Client: The target is a response regulator from Runella, with this sequence: MKNEKVNIFYIDDDADDRMLFEEALAEVDKSIALTALEDADELLYILDNPPPVPYLIFVDLNMPRKNGYQLLKEIKSNQSFRRFPVLILTTSAEEEAIENARLLGANAFITKPSNFASLKAILNKCLKLDWNIASPHGFVIGAN

The starting nanobody, numbered sequentially along its chain, is: EVQLVESGGGLVQAGGSLRLSCVASGITFDDSFSAWYRQPPGNERDWVATILEDGSVYADSVKGRFTVSRDNAKNTLYLQMNSLEPEDTATYYCWDFDYEIWGQGTLVTVSS

In silico complex, binder last:
């Protein structure tokens, strides 16, 4: 990262997951700004009214009112928003979830890890990847 | 009212083909995020294929044999099923992710 502040967006309706993500991200790099949201419509509003502008958007698929598929579809179908890398971070590892996220244009699929150290390893890996490439290191990303 | 109605199921011998239809009313399929699922007798509902305007994805178990398509003029989703096997026996359902609605299903039976 150069001198510019990196902004990470995380959308998940689960407050415990948002708290763990924030703590893990701060341990990986304290200089990174986090915008953690529980509401997909709030995210879409912020994207349409910058700043801040996301470097990466992490999306949980399982959300009430507007699930992560609907959010992903809206981001990737919008000419102004589709440039933002969207990484799915969710509890599901089902073939359907992975392939639907791929079809909708997600940049990566990550199954939520079961422990804090794995979460930090995944975040560190994501921050080091070059997201200007369509499939930088395979679609499914694991802690290893 | 919003409704999805599947049709085209029936009895077919292994190696045969069927085309299923899912006709929508009260919604449009034109840029819809839609899918086919199937429920084998006595088993859980399994994902088969998903379609979006820009492409389609398939479960590994049907890849190369099944093709999902859409005719926006008829507001209809199709599933072309080729090289059918007895393991494909199931009730087939269409699903719309934007409206979160199921159809009633159409039974496909593949005999040896």
């Amino acid at each position: 990262m150069k001198n510019e502040k990196v902004n990470i967006f995380y959308i998940d309706d689960d407050a415990d997951d948002r708290m763990l993500f924030e703590e893990a991200l701060a341990e990986v790099d304290k200089s990174i700004a986090l915008t953690a949201l529980e509401d997909a419509d709030e995210l879409l509003y912020i994207l349409d009214n910058p700043p801040p502008v996301p470097y990466l958007i992490f999306v949980d698929l399982n959300m009430p009112r507007k699930n992560g598929y609907q959010l992903l579809k809206e981001i990737k179908s919008n000419q102004s928003f589709r440039r933002f890398p969207v990484l799915i971070l969710t509890t599901s590892a089902e073939e359907e979830a992975i392939e639907n996220a791929r079809l909708l244009g997600a940049n990566a699929f990550i199954t939520k890890p079961s422990n804090f150290a794995s979460l930090k390893a995944i975040l560190n890996k994501c921050l080091k990847l070059d997201w200007n490439i369509a499939s930088p290191h395979g679609f499914v990303i694991g802690a290893n | 009212e919003v409704q999805l109605v599947e049709s085209g199921g029936g009895l077919v011998q292994a190696g045969g083909s069927l085309r299923l239809s899912c006709v929508a009313s009260g919604i449009t399929f034109d840029d819809s995020f839609s899918a086919w699922y199937r429920q084998p007798p006595g088993n859980e509902r399994d994902w088969v294929a998903t379609i979006l305007e820009d492409g389609s994805v398939y479960a590994d178990s049907v890849k190369g044999r099944f093709t999902v398509s859409r005719d926006n003029a008829k507001n209809t989703l199709y599933l072309q099923m080729n090289s059918l096997e007895p393991e494909d026996t199931a009730t087939y359902y269409c699903w719309d992710f934007d409206y979160e609605i199921w159809g009633q299903g159409t039974l496909v039976t593949v005999s040896s």

Consultant: Every structure and change in binding discussed here comes from computation, not measurement.

Client: What does I51W do in the nanobody's CDR2?

Consultant: It is predicted to impair binding severely. I51 only grazes the target's L103, and with tryptophan there, no reliable binding pose emerges. The large ring may not fit, or may disturb the loop. The starting design remains the running best.

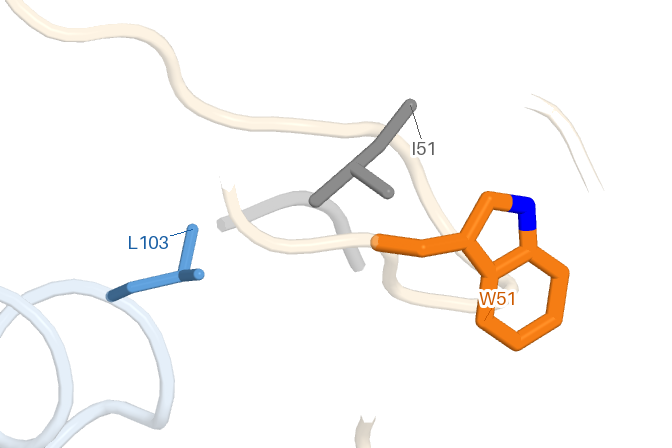
I51W near target L103, with the old side chain gray, the new one orange and target residues blue. The close-ups each come from a single predicted structure, whose polar contacts are dashed; the text follows the consensus of the predictions, so the two can differ.

Client: What about F33W in CDR1 together with L52T in CDR2?

Consultant: That design underperforms badly in silico and is dropped. F33 rests against the target's Y69, N100 and L104, and L52 against its K73, L103 and L104. The mutant has no convincing pose. Enlarging one side chain while making the other smaller and more polar could spoil this largely hydrophobic patch, but neither mutation can be blamed individually.

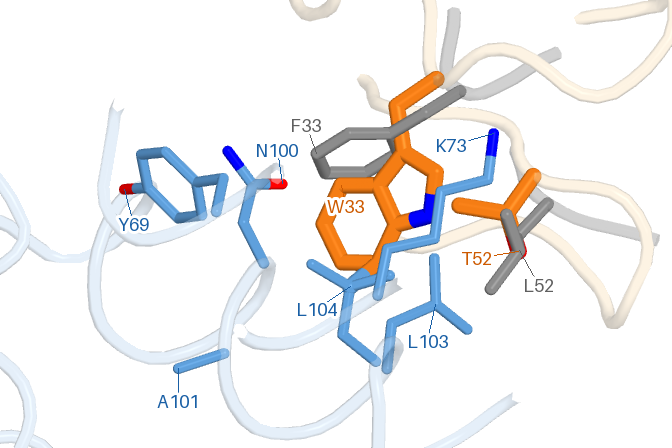
F33W and L52T with target Y69, K73, N100, A101, L103 and L104.

Client: And D31Q, in CDR1?

Consultant: It is predicted to be harmless, with no gain. Either residue hydrogen-bonds to the target's K73 through its backbone, which probably explains why the side chain can change. The binder's D60 picks up packing against target E95, to no evident benefit. D31 stays.

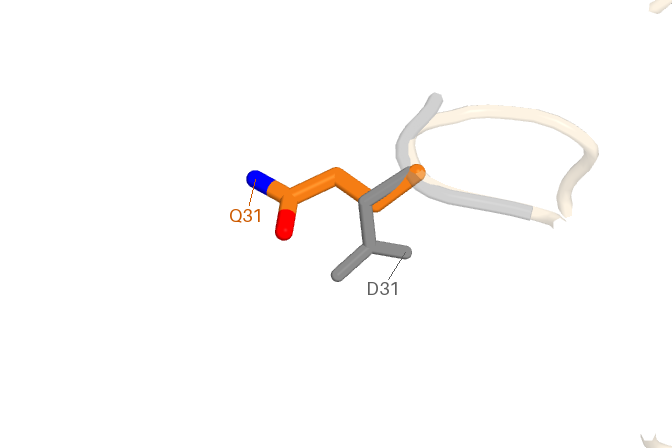
Close-up of D31Q, with no target residue near enough to draw.

Client: How does D98T in CDR3 fare?

Consultant: The modelled interface deteriorates, so D98 is retained. Threonine keeps the backbone hydrogen bond to the target's Q70 but loses the salt bridge to its K73. A negative charge beside that lysine appears to be worth having.

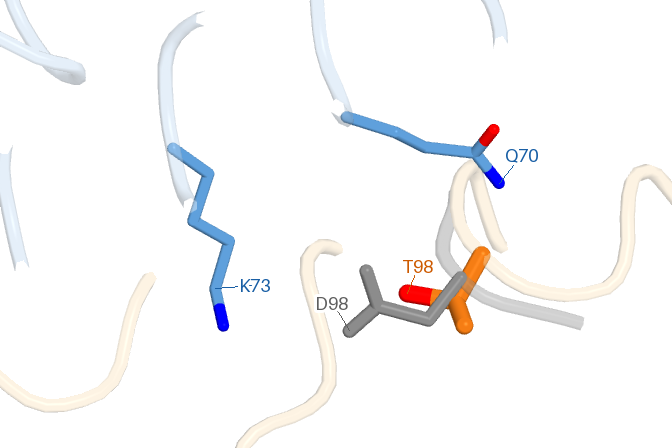
D98T with target Q70 and K73.

Client: What happens next door, with F97Y?

Consultant: This design is expected to be a stronger binder and becomes the running best. Tyrosine preserves phenylalanine's packing on the target's Y69 and the backbone hydrogen bond to Q70, while adding hydrogen bonds to target E96 and N100. The extra hydroxyl is the likely reason, since it reaches polar partners without sacrificing the ring.

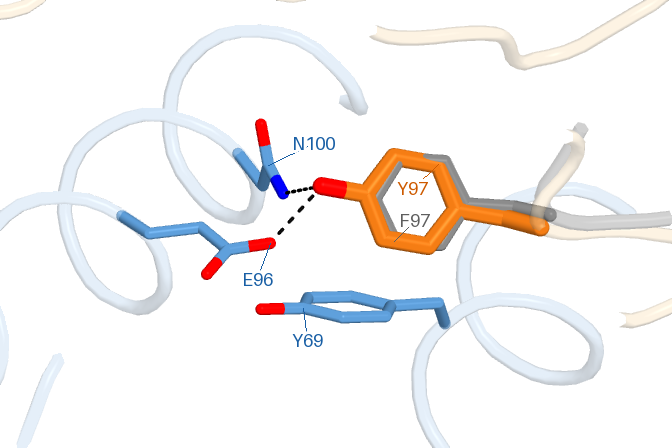
F97Y with target Y69, E96 and N100.

Client: With Y97 in place, what does F33E do?

Consultant: It is predicted to be very harmful, leaving no dependable pose. The phenylalanine lies against the target's Y69, N100 and L104, and glutamate would presumably bury a charge where a nonpolar surface belongs. The running best is unchanged.

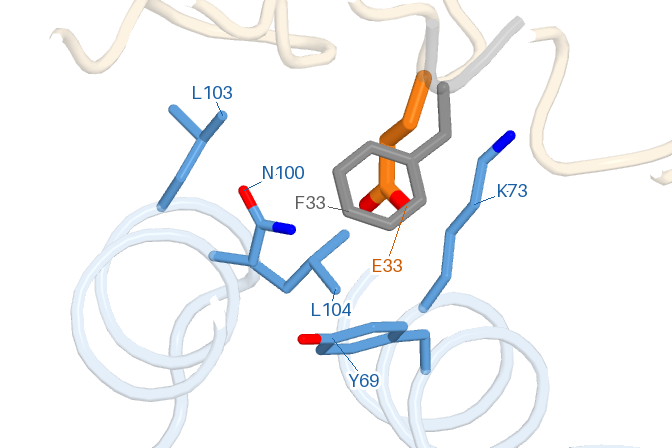
F33E laid onto the earlier design's pose, with target Y69, K73, N100, L103 and L104.

Client: And F33M combined with G55N in CDR2?

Consultant: The pair outperforms the running best in silico, and both mutations are carried forward. Methionine still packs against the target's N100 and L104 but gives up Y69. Binder position 55 just brushes target L103, whether glycine or asparagine. A flexible nonpolar chain may settle better than a rigid ring, but the contacts don't explain the gain, and either mutation could be responsible.

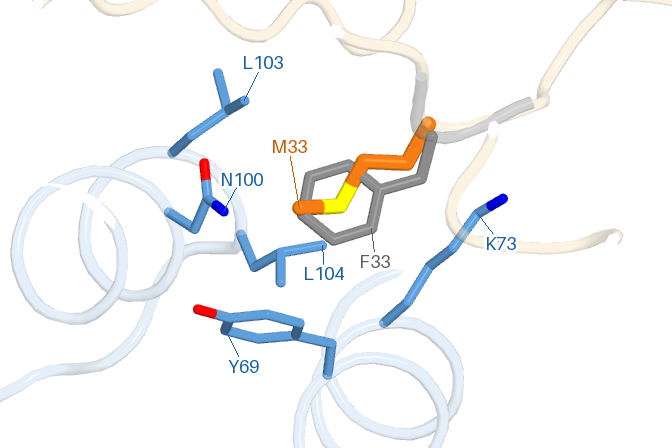
F33M with target Y69, K73, N100, L103 and L104.

Client: What comes of S32D in CDR1 plus L52Y?

Consultant: Predicted binding is about the same, so neither is adopted. In the running best, L52 packs only on the target's L103, whereas tyrosine also reaches K73 and L104. Binder residue 32 hardly meets K73 before or after, and the binder's D31 loses its backbone hydrogen bond to that lysine. The gains and the loss may cancel.

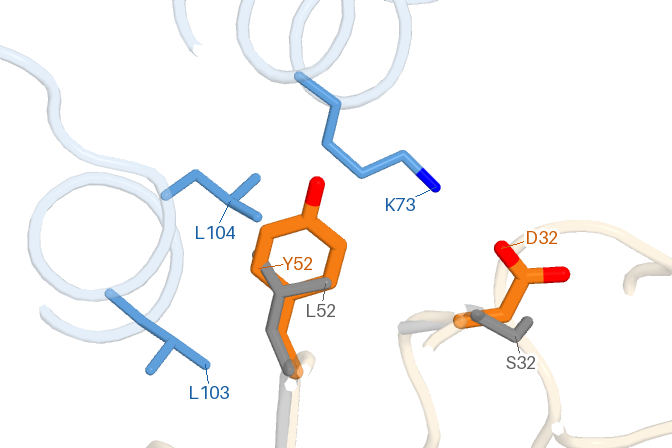
L52Y and S32D with target K73, L103 and L104.

Client: How about Y97K and E100T, both in CDR3?

Consultant: That design is expected to be a far weaker binder and is set aside. Y97 packs on the target's Y69 and hydrogen-bonds to E96 and N100, while the binder's E100 hydrogen-bonds to target N67. With both replaced, no credible pose is found. Lysine might seem a good partner for E96, but it lacks the ring's broad packing face. The two mutations' effects can't be separated, though.

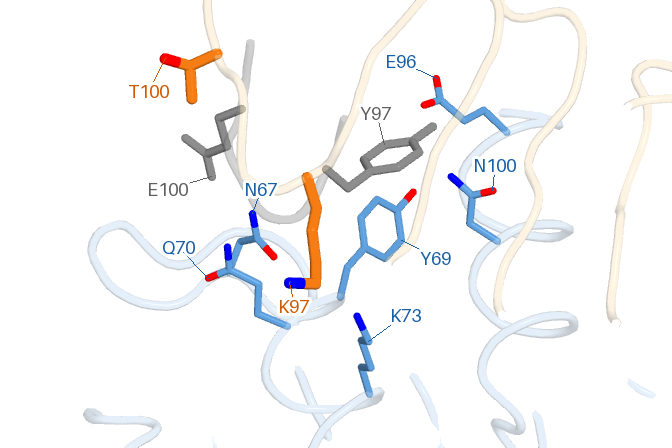
Y97K and E100T laid onto the earlier design's pose, with target N67, Y69, Q70, K73, E96 and N100.

Client: What does T50W do in CDR2?

Consultant: The modelled interface deteriorates sharply, and T50 stays. Threonine hydrogen-bonds to the target's N100 and fits against both N100 and L103. Tryptophan yields no trustworthy pose, probably because it removes the hydroxyl and crowds a spot suited to a small residue.

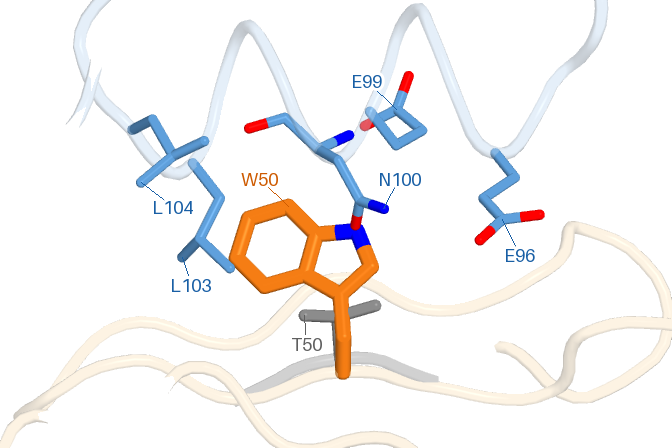
T50W laid onto the earlier design's pose, with target E96, E99, N100, L103 and L104.

Client: And S34L, beside M33?

Consultant: It makes no appreciable difference in silico and isn't kept. Neither serine nor leucine holds a consistent contact with the target, so the added hydrophobic surface seems to have nothing there to engage.

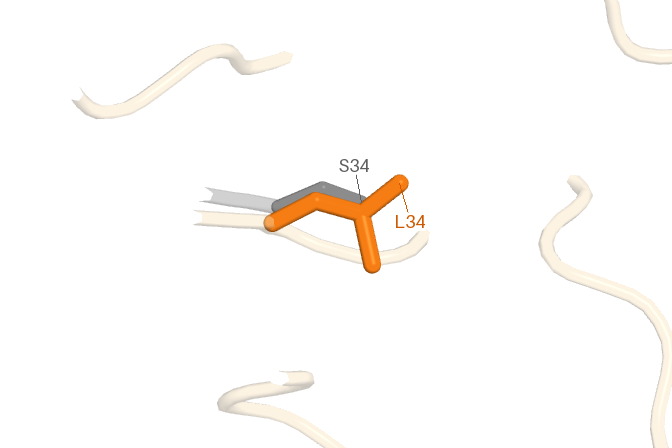
Close-up of S34L, with no target residue near enough to draw.

Client: What about S32T, on the other side of M33?

Consultant: The prediction is neutral, and S32 remains. Both small hydroxyl-bearing residues only skim the target's K73. At this fringe of the interface, an extra methyl group apparently matters little.

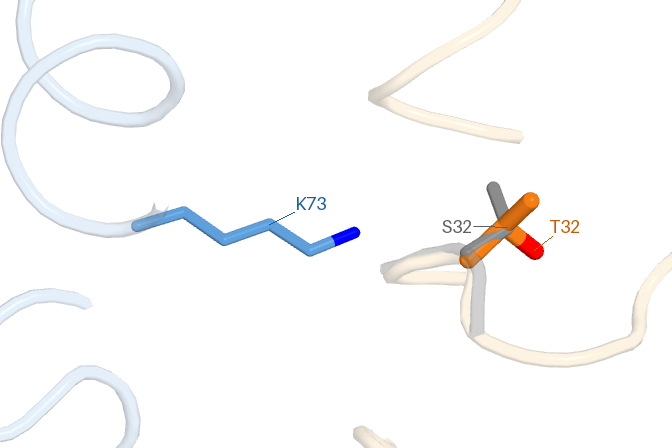
S32T with target K73.

Client: How does M33R turn out?

Consultant: It is predicted to impair binding drastically, so methionine stays. M33 nestles against the target's N100 and L104, while arginine gives no reliable pose. Since glutamate also fares badly here, the site seems to reject charge of either sign.

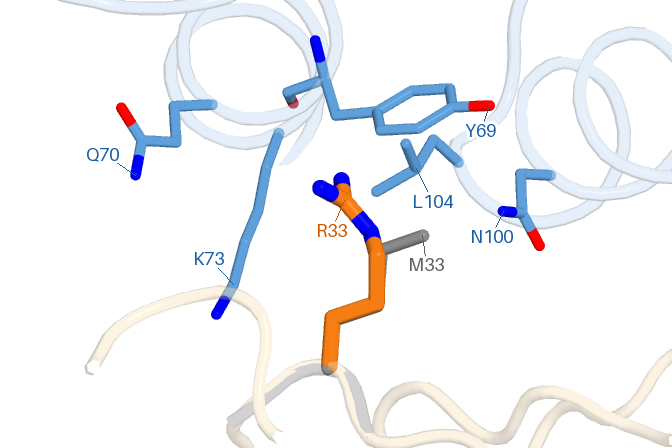
M33R laid onto the earlier design's pose, with target Y69, Q70, K73, N100 and L104.

Client: What about V57T with Y58A, in CDR2?

Consultant: The design performs on a par with the running best in silico and isn't carried forward. Threonine, similar in shape to valine, maintains the packing on the target's E99 and L103 and adds a hydrogen bond to E99. Binder residue 58 has only a glancing contact with target E95 either way. The new bond may merely replace one to water, or the loss of tyrosine may offset it.

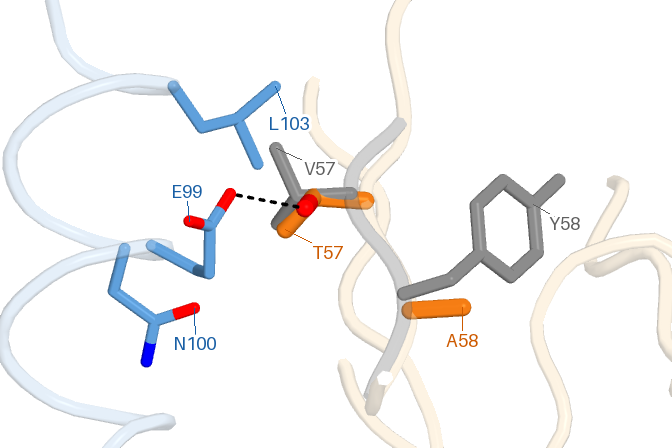
V57T and Y58A with target E99, N100 and L103.

Client: And M33L?

Consultant: It is predicted to be harmless but no improvement, so M33 is kept. Leucine shares methionine's contact with the target's L104 and trades N100 for Y69. Medium-sized nonpolar side chains look roughly interchangeable here.

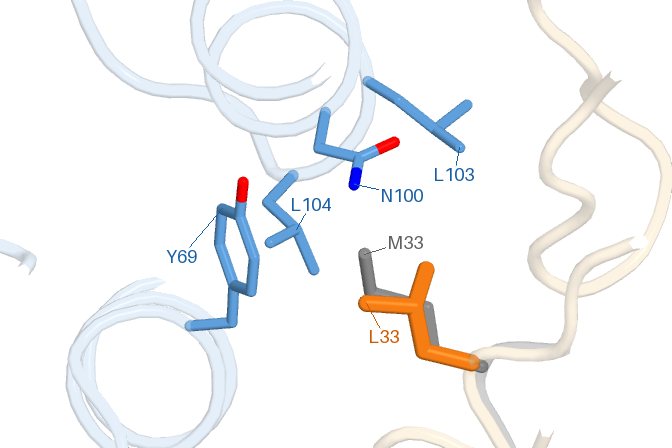
M33L with target Y69, N100, L103 and L104.

Client: Which design is best overall?

Consultant: The one carrying F33M, G55N and F97Y. It is expected to be a much stronger binder than the starting nanobody, although confidence in its modelled interface is only moderate.

Its sequence is: EVQLVESGGGLVQAGGSLRLSCVASGITFDDSMSAWYRQPPGNERDWVATILEDNSVYADSVKGRFTVSRDNAKNTLYLQMNSLEPEDTATYYCWDYDYEIWGQGTLVTVSS

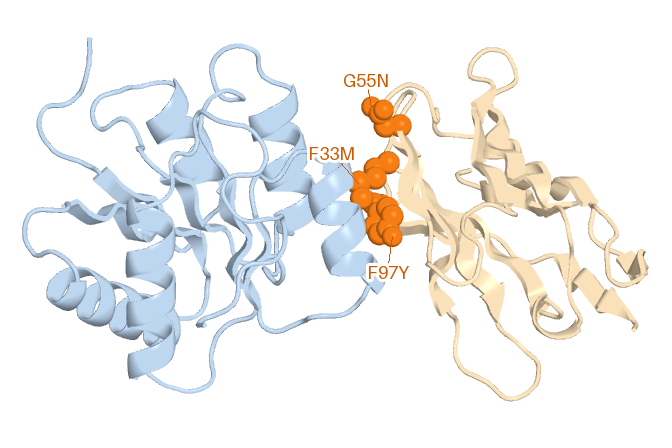
The whole final complex, with the target pale blue, the binder pale orange and side chains that differ from the start as orange spheres.

Client: So what does this target want from a binder?

Consultant: The predictions favor nonpolar packing with well-placed polar partners on a mostly helical surface. The target's L103 and L104 are covered by binder M33, L52 and V57. Position 33 suits methionine or leucine, with phenylalanine also workable. Position 50 appears to need something small that can hydrogen-bond to target N100, as threonine does.

In CDR3, they favor tyrosine at 97, packing on target Y69 and bonding to E96 and N100, and an acidic residue at 98 to pair with target K73. The binder's E100 adds a hydrogen bond to N67 in a target loop. Framework residues Y37 and W47 together cover the target's E95, E96 and E99, though no mutation tests their importance.

The predictions argue against charge at binder position 33, tryptophan at 50 or 51, and losing the charge at 98. They also disfavor F33W with L52T and Y97K with E100T, judged only as pairs. The substitutions at 31, 32 and 34 offer no computed gain, and an added contact does not by itself mean stronger predicted binding.